The target is an SMI1/KNR4 family protein from Streptomycetaceae, possibly a single domain of it.

Target sequence: MIHSKESVAAELDRVRQRPPADSAPPVLAAFTVKVADGESEAYAQRVRHVLSAVLHLARTAEFDDEDLPADEFPDWFTAISTRDGEARQEFSRDGRTAYLDRSGGNPWSLQNWIYRFDPDDDSRGWEFWDIVPVGPSRVHIWVDSWGESFFGSLELLWLLYTAGAAHVEGPEVRKASVWASEVHGR

Starting antibody Fv, numbered sequentially along each chain: VH: QVHLVQSGAEVKEPGSSVTVSCKASGGTDTRPFFSWVRQAPGQGLEWMGGILPFFGQSTSAQRFQGRVTFTADESTTTVYMDLSSLRSDDTAVYYCARTPVYIDPERQEYVFLGADSWGQGTLVTVSS VL: EIVMTQSPATLSLSSGERATLSCRASRSVGTALAWYQQKPGQAPRLLIYDASKRATGFSARFAGSGSGTEFTLTISSLQSEDSAIYYCQQTSNSFPWTFGQGTKVEIK

Predicted structure:
Amino acid sequence: MIHSKESVAAELDRVRQRPPADSAPPVLAAFTVKVADGESEAYAQRVRHVLSAVLHLARTAEFDDEDLPADEFPDWFTAISTRDGEARQEFSRDGRTAYLDRSGGNPWSLQNWIYRFDPDDDSRGWEFWDIVPVGPSRVHIWVDSWGESFFGSLELLWLLYTAGAAHVEGPEVRKASVWASEVHGR
Amino acid sequence: QVHLVQSGAEVKEPGSSVTVSCKASGGTDTRPFFSWVRQAPGQGLEWMGGILPFFGQSTSAQRFQGRVTFTADESTTTVYMDLSSLRSDDTAVYYCARTPVYIDPERQEYVFLGADSWGQGTLVTVSS
Amino acid sequence: EIVMTQSPATLSLSSGERATLSCRASRSVGTALAWYQQKPGQAPRLLIYDASKRATGFSARFAGSGSGTEFTLTISSLQSEDSAIYYCQQTSNSFPWTFGQGTKVEIK
Repeated sequence: MIHSKESVAAELDRVRQRPPADSAPPVLAAFTVKVADGESEAYAQRVRHVLSAVLHLARTAEFDDEDLPADEFPDWFTAISTRDGEARQEFSRDGRTAYLDRSGGNPWSLQNWIYRFDPDDDSRGWEFWDIVPVGPSRVHIWVDSWGESFFGSLELLWLLYTAGAAHVEGPEVRKASVWASEVHGR
Repeated sequence: QVHLVQSGAEVKEPGSSVTVSCKASGGTDTRPFFSWVRQAPGQGLEWMGGILPFFGQSTSAQRFQGRVTFTADESTTTVYMDLSSLRSDDTAVYYCARTPVYIDPERQEYVFLGADSWGQGTLVTVSS
Repeated sequence: EIVMTQSPATLSLSSGERATLSCRASRSVGTALAWYQQKPGQAPRLLIYDASKRATGFSARFAGSGSGTEFTLTISSLQSEDSAIYYCQQTSNSFPWTFGQGTKVEIK
């Protein structure tokens, strides 16, 4: 098992507060996001909001096949995360289309998406490390994938696209010192 | 139905690098997983790694990590394998192979079917 | 890494006989198992995917079966054009993907 209640609690802490440079594993995986509307800080906040909500559930809830409470999720995410998809925001409609076009996959329902974060479910091959705006239209998403360059991440891609990504590239495994330079350099 | 055409044979010096290209044509609008598989003279098939171009995800067998890179150019429907620090036991025929991929709607996981299209192979000879 | 082991290494049979090729995985791969046919000087050709589904262009003489760790390819009436090396491959979500070492089928 790659997740536990303890690892998810630490993951939630990283969503709320950037981890120190010396706490990182030797390598991290990076996704490179082009933010469609050029608002990389607002994009990062949308991603953090959704992750905070779901990781709180992952830490505290029982994953016993019943629907979990969704009241802490932002409206744009709950509305787009259905089979029919109701766009409350232009970025979420455009992102849903980009995800489906690029993946050839299926839309996520909210409850199926939430259940991917069950600590006993190894289908999620990553844990959040950091999100770093590196320009007005560019964001890096850093995750711990335990050194793997190919891992289960479709639920992450759903979030990244529906939050407003035009393109997501990666992941690429990088030395953690690259991440540290982005956030602590100069 | 899908046709994979690889770049031509190469003769290389030890310590150099090689790039093999693989252009896909004639298929549907799916974005499959592309594998690279090599076969030394008289030997079996060896999977080297591959790339899933629509998200840019790639992976390699551990024995090639640090010396192999897989890339894709979606505009030309071409995938590439770069192998560096060549040595004589890298002499082989290198194949690209296309594997259809879909996402299981219940599991929301990749499903990889078998490699249904193969390139003609590219002989790379590393002289001593 | 999942090790794929094929047996026998060589299978010499007369035309019309039934050939049985085995493939064993070191861990379960579910039904994510493919078989390939390779003739001298040619690229491999997909024969069976998803353990038991036959690729287009191969007759019903070819049948795949098995799941988990034990897999079989059967050729019900061996023809001269079936002389080739047959490889199994696991294609699960467990990378790296791995081939068996091959079974050479010869017609006497």

All structures here are predicted, and every verdict on binding is computed from them rather than measured.

The first mutant is heavy-chain Q57F, in CDR-H2, where the glutamine rests against the target's F150 and P171. Predicted affinity falls sharply. The mutant has no reliable pose, so there are no new contacts to read, though a rigid aromatic ring may simply be too bulky here.

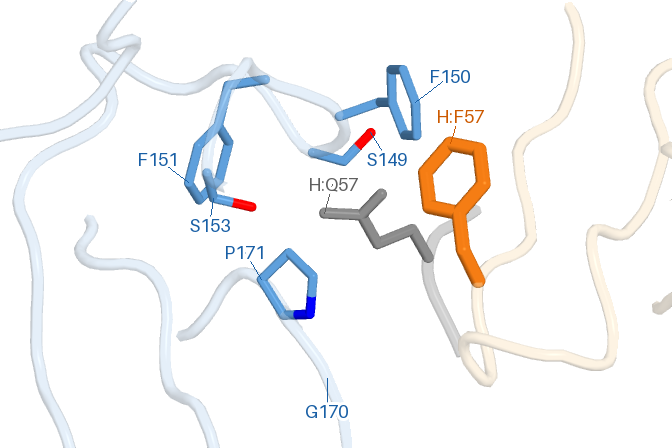
Heavy-chain Q57F near the target's F150, S153 and P171, with the old side chain in gray, the new one in orange and target residues in blue. The close-ups each come from a single predicted structure, whose polar contacts are dashed; only those that persist from model to model count as bonds in the text.

Heavy-chain Q57M replaces the same glutamine, beside the target's F150 and P171, with a flexible side chain of similar size. The modelled interaction gets much weaker, and again no dependable pose emerges. Bulk alone now seems an unlikely explanation, and the glutamine's polar amide may matter.

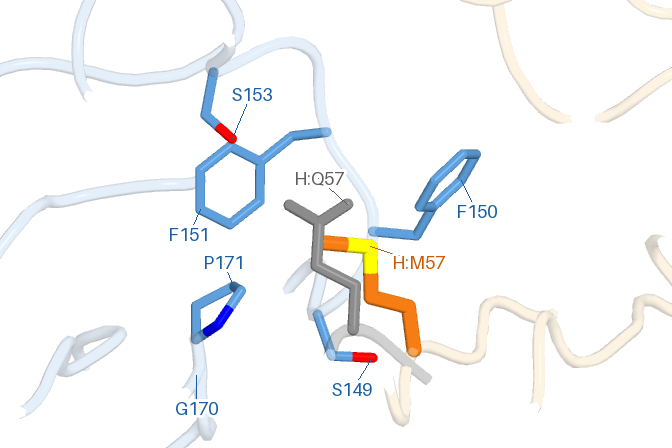
Heavy-chain Q57M with the target's F150, S153 and P171.

Next door, heavy-chain S58K changes a serine whose backbone hydrogen-bonds to the target's S149. Predicted affinity rises, and this mutant becomes the template. The lysine only grazes the target's S149, F150 and P171, while heavy-chain E74, in the framework, gains a salt bridge to the target's R102. The benefit may be indirect, coming from a small shift in how the antibody sits.

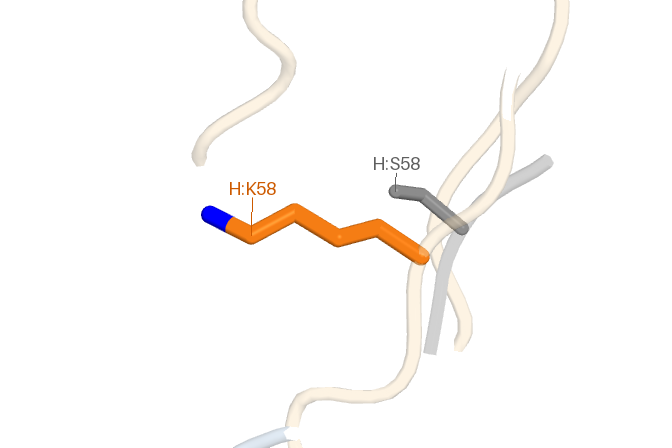
Heavy-chain S58K, with no target residue close enough to be drawn.

Heavy-chain F54M alters a CDR-H2 phenylalanine that lies against the target's helical residues R102 and S103 and hydrogen-bonds to R102 through its backbone. The substitution is predicted to strengthen binding considerably, so it joins K58 in the template.

Methionine keeps the backbone bond but gives up the ring's packing. Heavy-chain F55 now reaches the target's L154 and heavy-chain I103 reaches N106, although heavy-chain Q57 leaves P171. A slimmer nonpolar side chain probably lets its neighbors settle more closely.

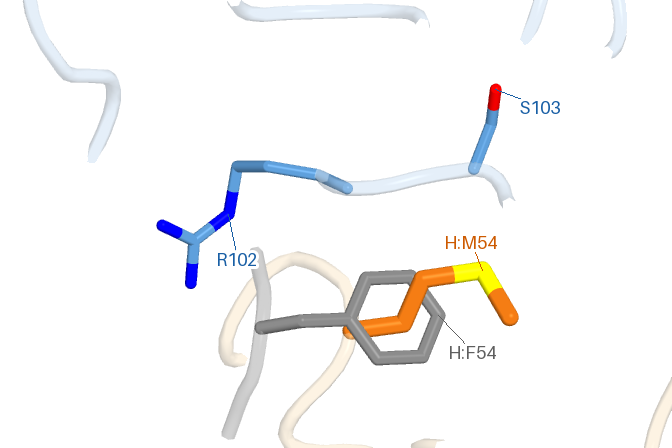
Heavy-chain F54M beside the target's R102 and S103.

Heavy-chain F55H targets a ring nestled among the target's Y99, R102, S103, L154, L157 and Y161. Predicted affinity is lower than the template's. Histidine touches the target's S103, Y161 and V168, hydrogen-bonds to Y161 and makes a backbone-to-backbone bond with G170, but it loses Y99, R102 and both leucines. In this largely hydrophobic pocket, new polar bonds apparently cannot make up for lost packing.

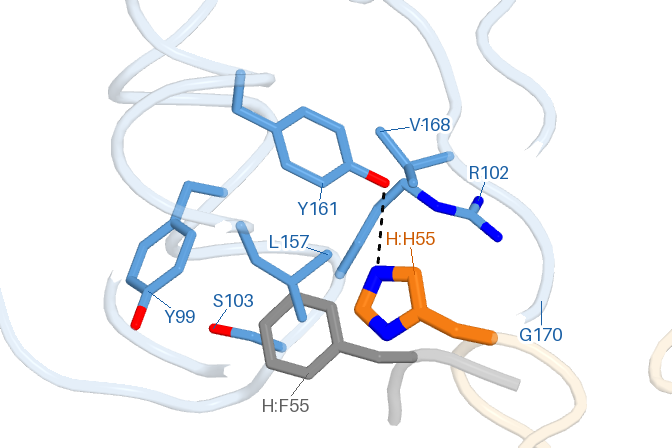
Heavy-chain F55H among the target's Y99, R102, S103, L157, Y161, V168 and G170.

Heavy-chain K58S restores the original serine in place of the lysine, whose backbone in the current template hydrogen-bonds to the target's S149. The modelled interaction becomes far weaker. Serine makes the same bond, yet heavy-chain F55 slips off the target's Y99 and L154, and heavy-chain I103 off N106. The closer packing seen with M54 therefore seems to depend on K58 as well.

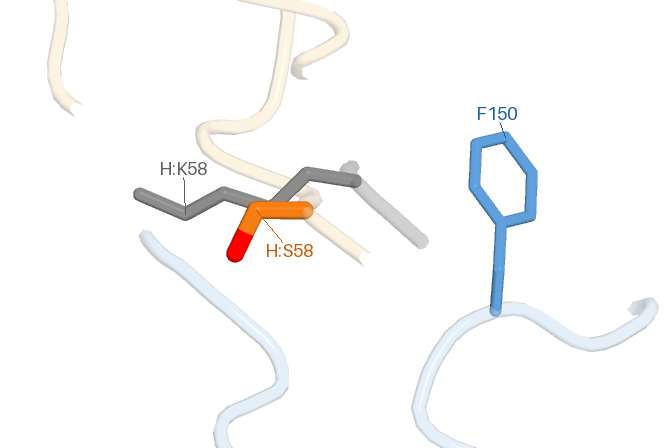
Heavy-chain K58S with the target's F150.

Light-chain F95R, in CDR-L3, replaces a phenylalanine that leans on the target's F150. Predicted affinity drops steeply. Arginine still lies against F150 and adds a hydrogen bond to its backbone, but heavy-chain F55 loses the target's Y99, S103 and L154. Trading an aromatic ring for a charge may shift the whole antibody, loosening its hold on the pocket.

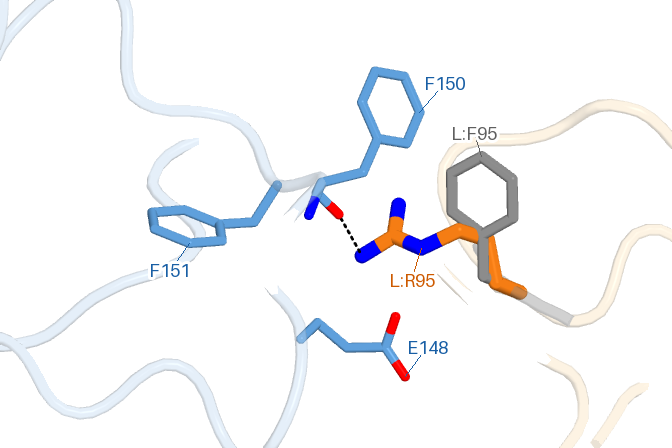
Light-chain F95R near the target's E148, F150 and F151, with the old binder laid onto the new pose.

Heavy-chain M54K puts a positive charge on the residue whose backbone bonds to the target's R102. This is predicted to weaken binding greatly. Lysine makes no lasting contact with the target, and neighboring heavy-chain F55 loses Y99, L154 and L157. Since lysine is about as slender as methionine, the likely problem is its charge so near the positive R102.

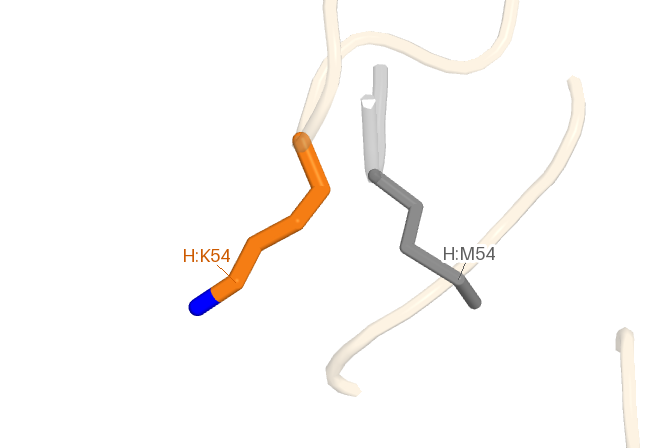
Heavy-chain M54K, with the old binder laid onto the new pose and no target residue near enough to be drawn.

Heavy-chain Q57M returns, this time on the template carrying M54 and K58, where the glutamine touches the target's F150 and hydrogen-bonds to S153. Predicted affinity is much lower. Methionine does find a pose, against the target's F150 and P171, but it cannot replace the bond to S153, and heavy-chain F55 and I103 lose L154 and N106, respectively. Nonpolar contact alone appears insufficient here.

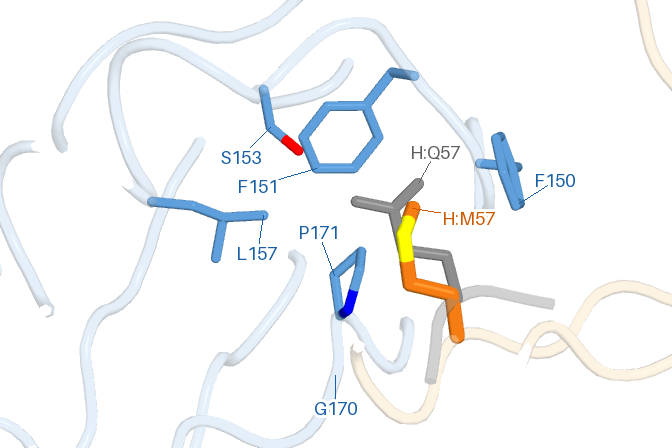
Heavy-chain Q57M on the updated template, near the target's F150, S153 and P171.

Heavy-chain T59H enlarges a CDR-H2 threonine that sits against the target's F150. The modelled interaction gets substantially weaker. Histidine keeps that contact, and light-chain N93 also meets F150. However, heavy-chain L52 loses F150, and the hydrogen bonds from heavy-chain Q57 and K58 to the target's S153 and S149 disappear. The larger ring probably crowds a closely fitted region.

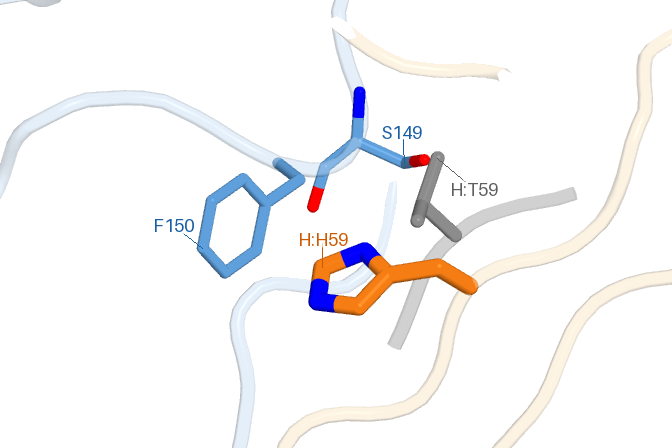
Heavy-chain T59H beside the target's S149 and F150.

In CDR-H3, heavy-chain Y110K replaces a tyrosine that spans the target's F150 and L154. Predicted affinity plunges, and the complex cannot be modelled with confidence. A charged, flexible chain is presumably a poor substitute for a broad ring against these hydrophobic residues.

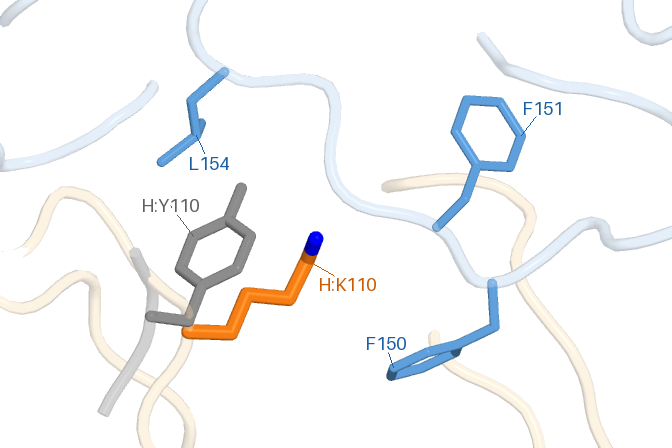
Heavy-chain Y110K with the target's F150, F151 and L154.

Heavy-chain I103Q, also in CDR-H3, changes an isoleucine tucked against the target's S103, N106 and L154. It is predicted to weaken binding severely. With no trustworthy pose, the reason is uncertain, but glutamine lacks both the nonpolar surface and the compact, branched shape of isoleucine.

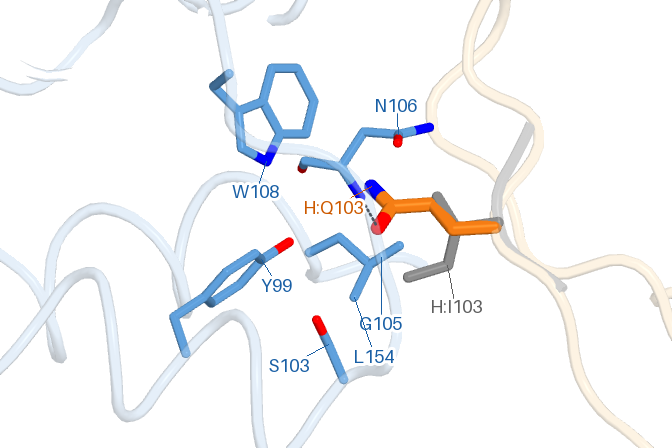
Heavy-chain I103Q near the target's S103, N106, W108 and L154.

Heavy-chain Y110I offers a smaller hydrophobic residue in place of the tyrosine touching the target's F150 and L154. Predicted affinity ends up far below the template's. Isoleucine keeps L154 but no longer reaches F150, and heavy-chain K58 loses its backbone bond to the target's S149. Together with the lysine result, this suggests that the position needs the reach of an aromatic ring.

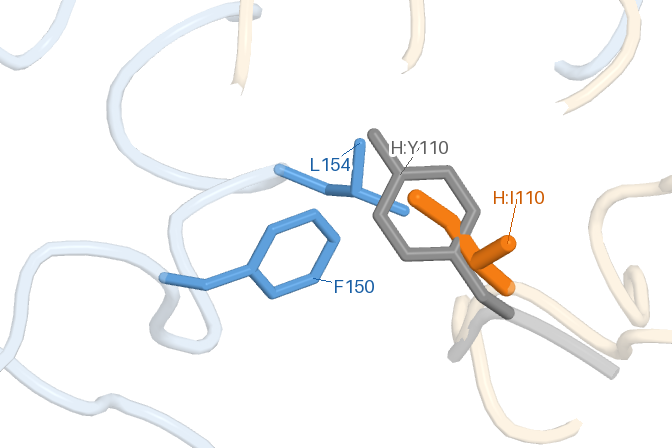
Heavy-chain Y110I with the target's F150 and L154.

Heavy-chain F33M, in CDR-H1, changes a phenylalanine that only brushes the target's F150 in the template. The modelled interaction gets weaker. Methionine holds no consistent target contact, and heavy-chain Q57 and K58 lose their bonds to the target's S153 and S149, though heavy-chain R31 and T59 gain contacts. The ring may help mainly by supporting the neighboring CDR-H2 loop.

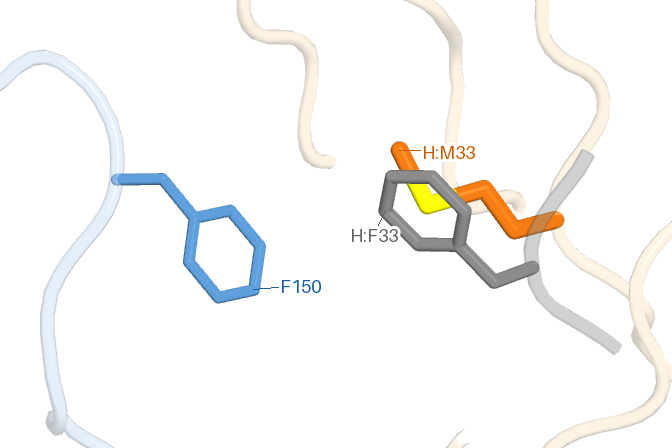
Heavy-chain F33M near the target's F150.

Heavy-chain Q57V puts a short, branched side chain where glutamine meets the target's F150 and bonds to S153. Predicted affinity falls a long way, and no reliable pose is found. Large, flexible and small nonpolar replacements have all fared badly here, which points to a need for glutamine's combination of length and polarity.

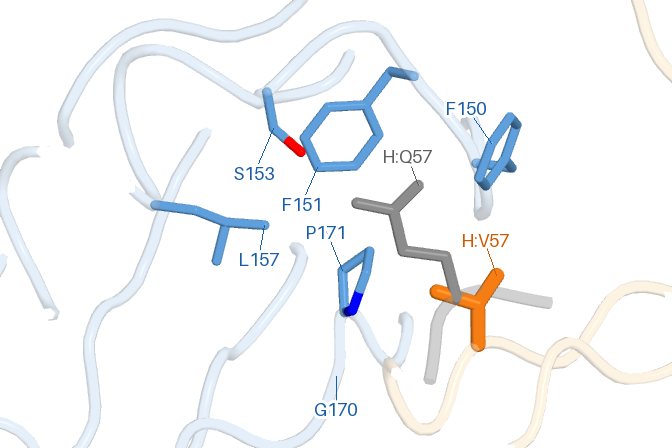
Heavy-chain Q57V near the target's F150, S153 and P171.

Heavy-chain I103M keeps a nonpolar side chain at the site touching the target's S103, N106 and L154. The modelled interaction is much weaker, with no convincing pose to inspect. Methionine and glutamine are both longer than isoleucine and lack its branch near the backbone, so shape may matter here beyond hydrophobicity.

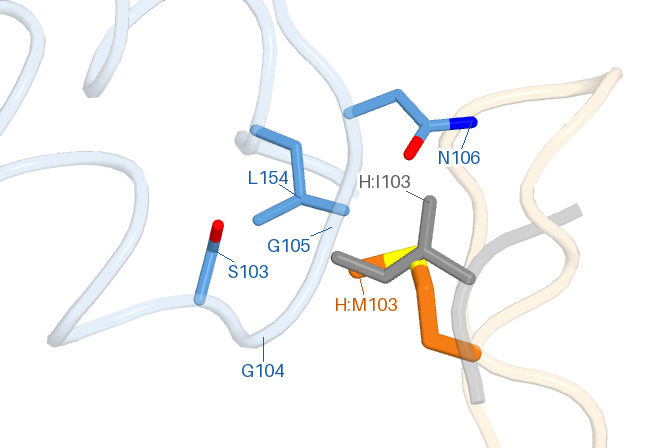
Heavy-chain I103M near the target's S103, N106 and L154.

Heavy-chain P53L replaces a CDR-H2 proline that makes only glancing contact with the target's R102. Predicted affinity rises, and the substitution is kept. The leucine's backbone hydrogen-bonds to R102, while heavy-chain R31 settles against R102 and gains a salt bridge and a hydrogen bond with the target's D101. Heavy-chain E109 loses its bond to the target's S123. Removing proline's constraint plausibly lets the loop fit the helix better.

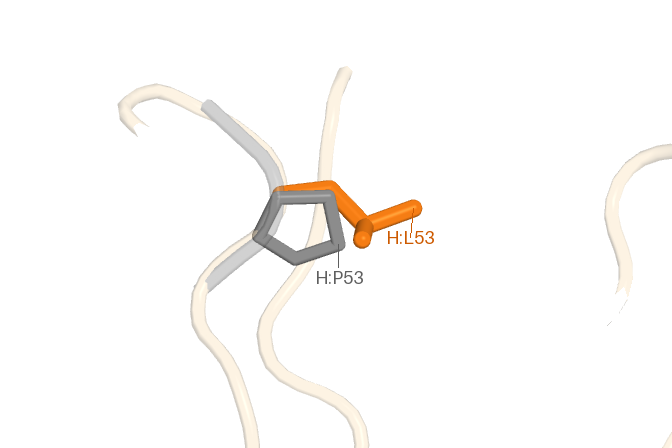
Heavy-chain P53L, with no target residue within drawing range.

That mutant is the best design overall, combining heavy-chain P53L, F54M and S58K, all in CDR-H2. Its predicted affinity is far higher than the starting antibody's, and its interface is modelled with confidence. In this model, heavy-chain K58 also forms a salt bridge with the target's E172.

Final sequence: VH: QVHLVQSGAEVKEPGSSVTVSCKASGGTDTRPFFSWVRQAPGQGLEWMGGILLMFGQKTSAQRFQGRVTFTADESTTTVYMDLSSLRSDDTAVYYCARTPVYIDPERQEYVFLGADSWGQGTLVTVSS VL: EIVMTQSPATLSLSSGERATLSCRASRSVGTALAWYQQKPGQAPRLLIYDASKRATGFSARFAGSGSGTEFTLTISSLQSEDSAIYYCQQTSNSFPWTFGQGTKVEIK

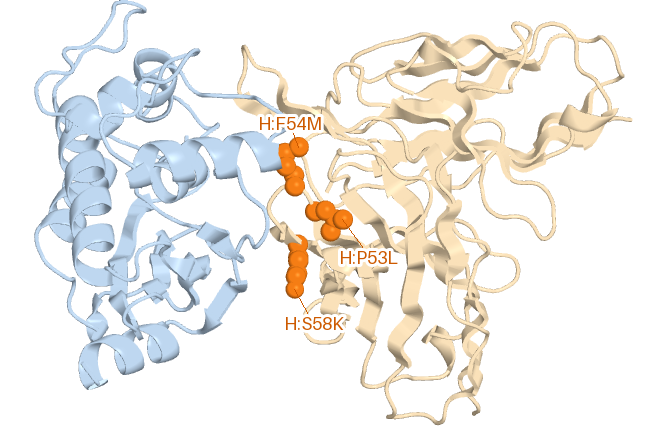
The final complex, with the target in pale blue, the binder in pale orange and side chains that differ from the start as orange spheres.

The predictions favor a binder that covers two neighboring hydrophobic sites on this target. The pocket around the target's Y99, L154, L157 and Y161 suits a phenylalanine at heavy-chain 55, with a compact, branched isoleucine at heavy-chain 103 alongside. The target's F150 is best surrounded by aromatic rings at heavy-chain 110 and light-chain 95, a small threonine at heavy-chain 59 and a polar glutamine at heavy-chain 57, with heavy-chain F33 in apparent support.

Along the helix bearing the target's R102, the models prefer leucine over proline at heavy-chain 53 and a slim, uncharged methionine at heavy-chain 54, both bonding through the backbone. Charge is favored where it finds a partner, as heavy-chain R31, K58 and E74 do with the target's D101, E172 and R102, respectively, though of these only position 58 was varied.

The predictions argue against a positive charge at heavy-chain 54, extra bulk at 59, nonpolar residues at 57 and longer side chains at 103. They also disfavor giving up the rings at heavy-chain 55 and 110 or light-chain 95, even when the replacement brings a new hydrogen bond.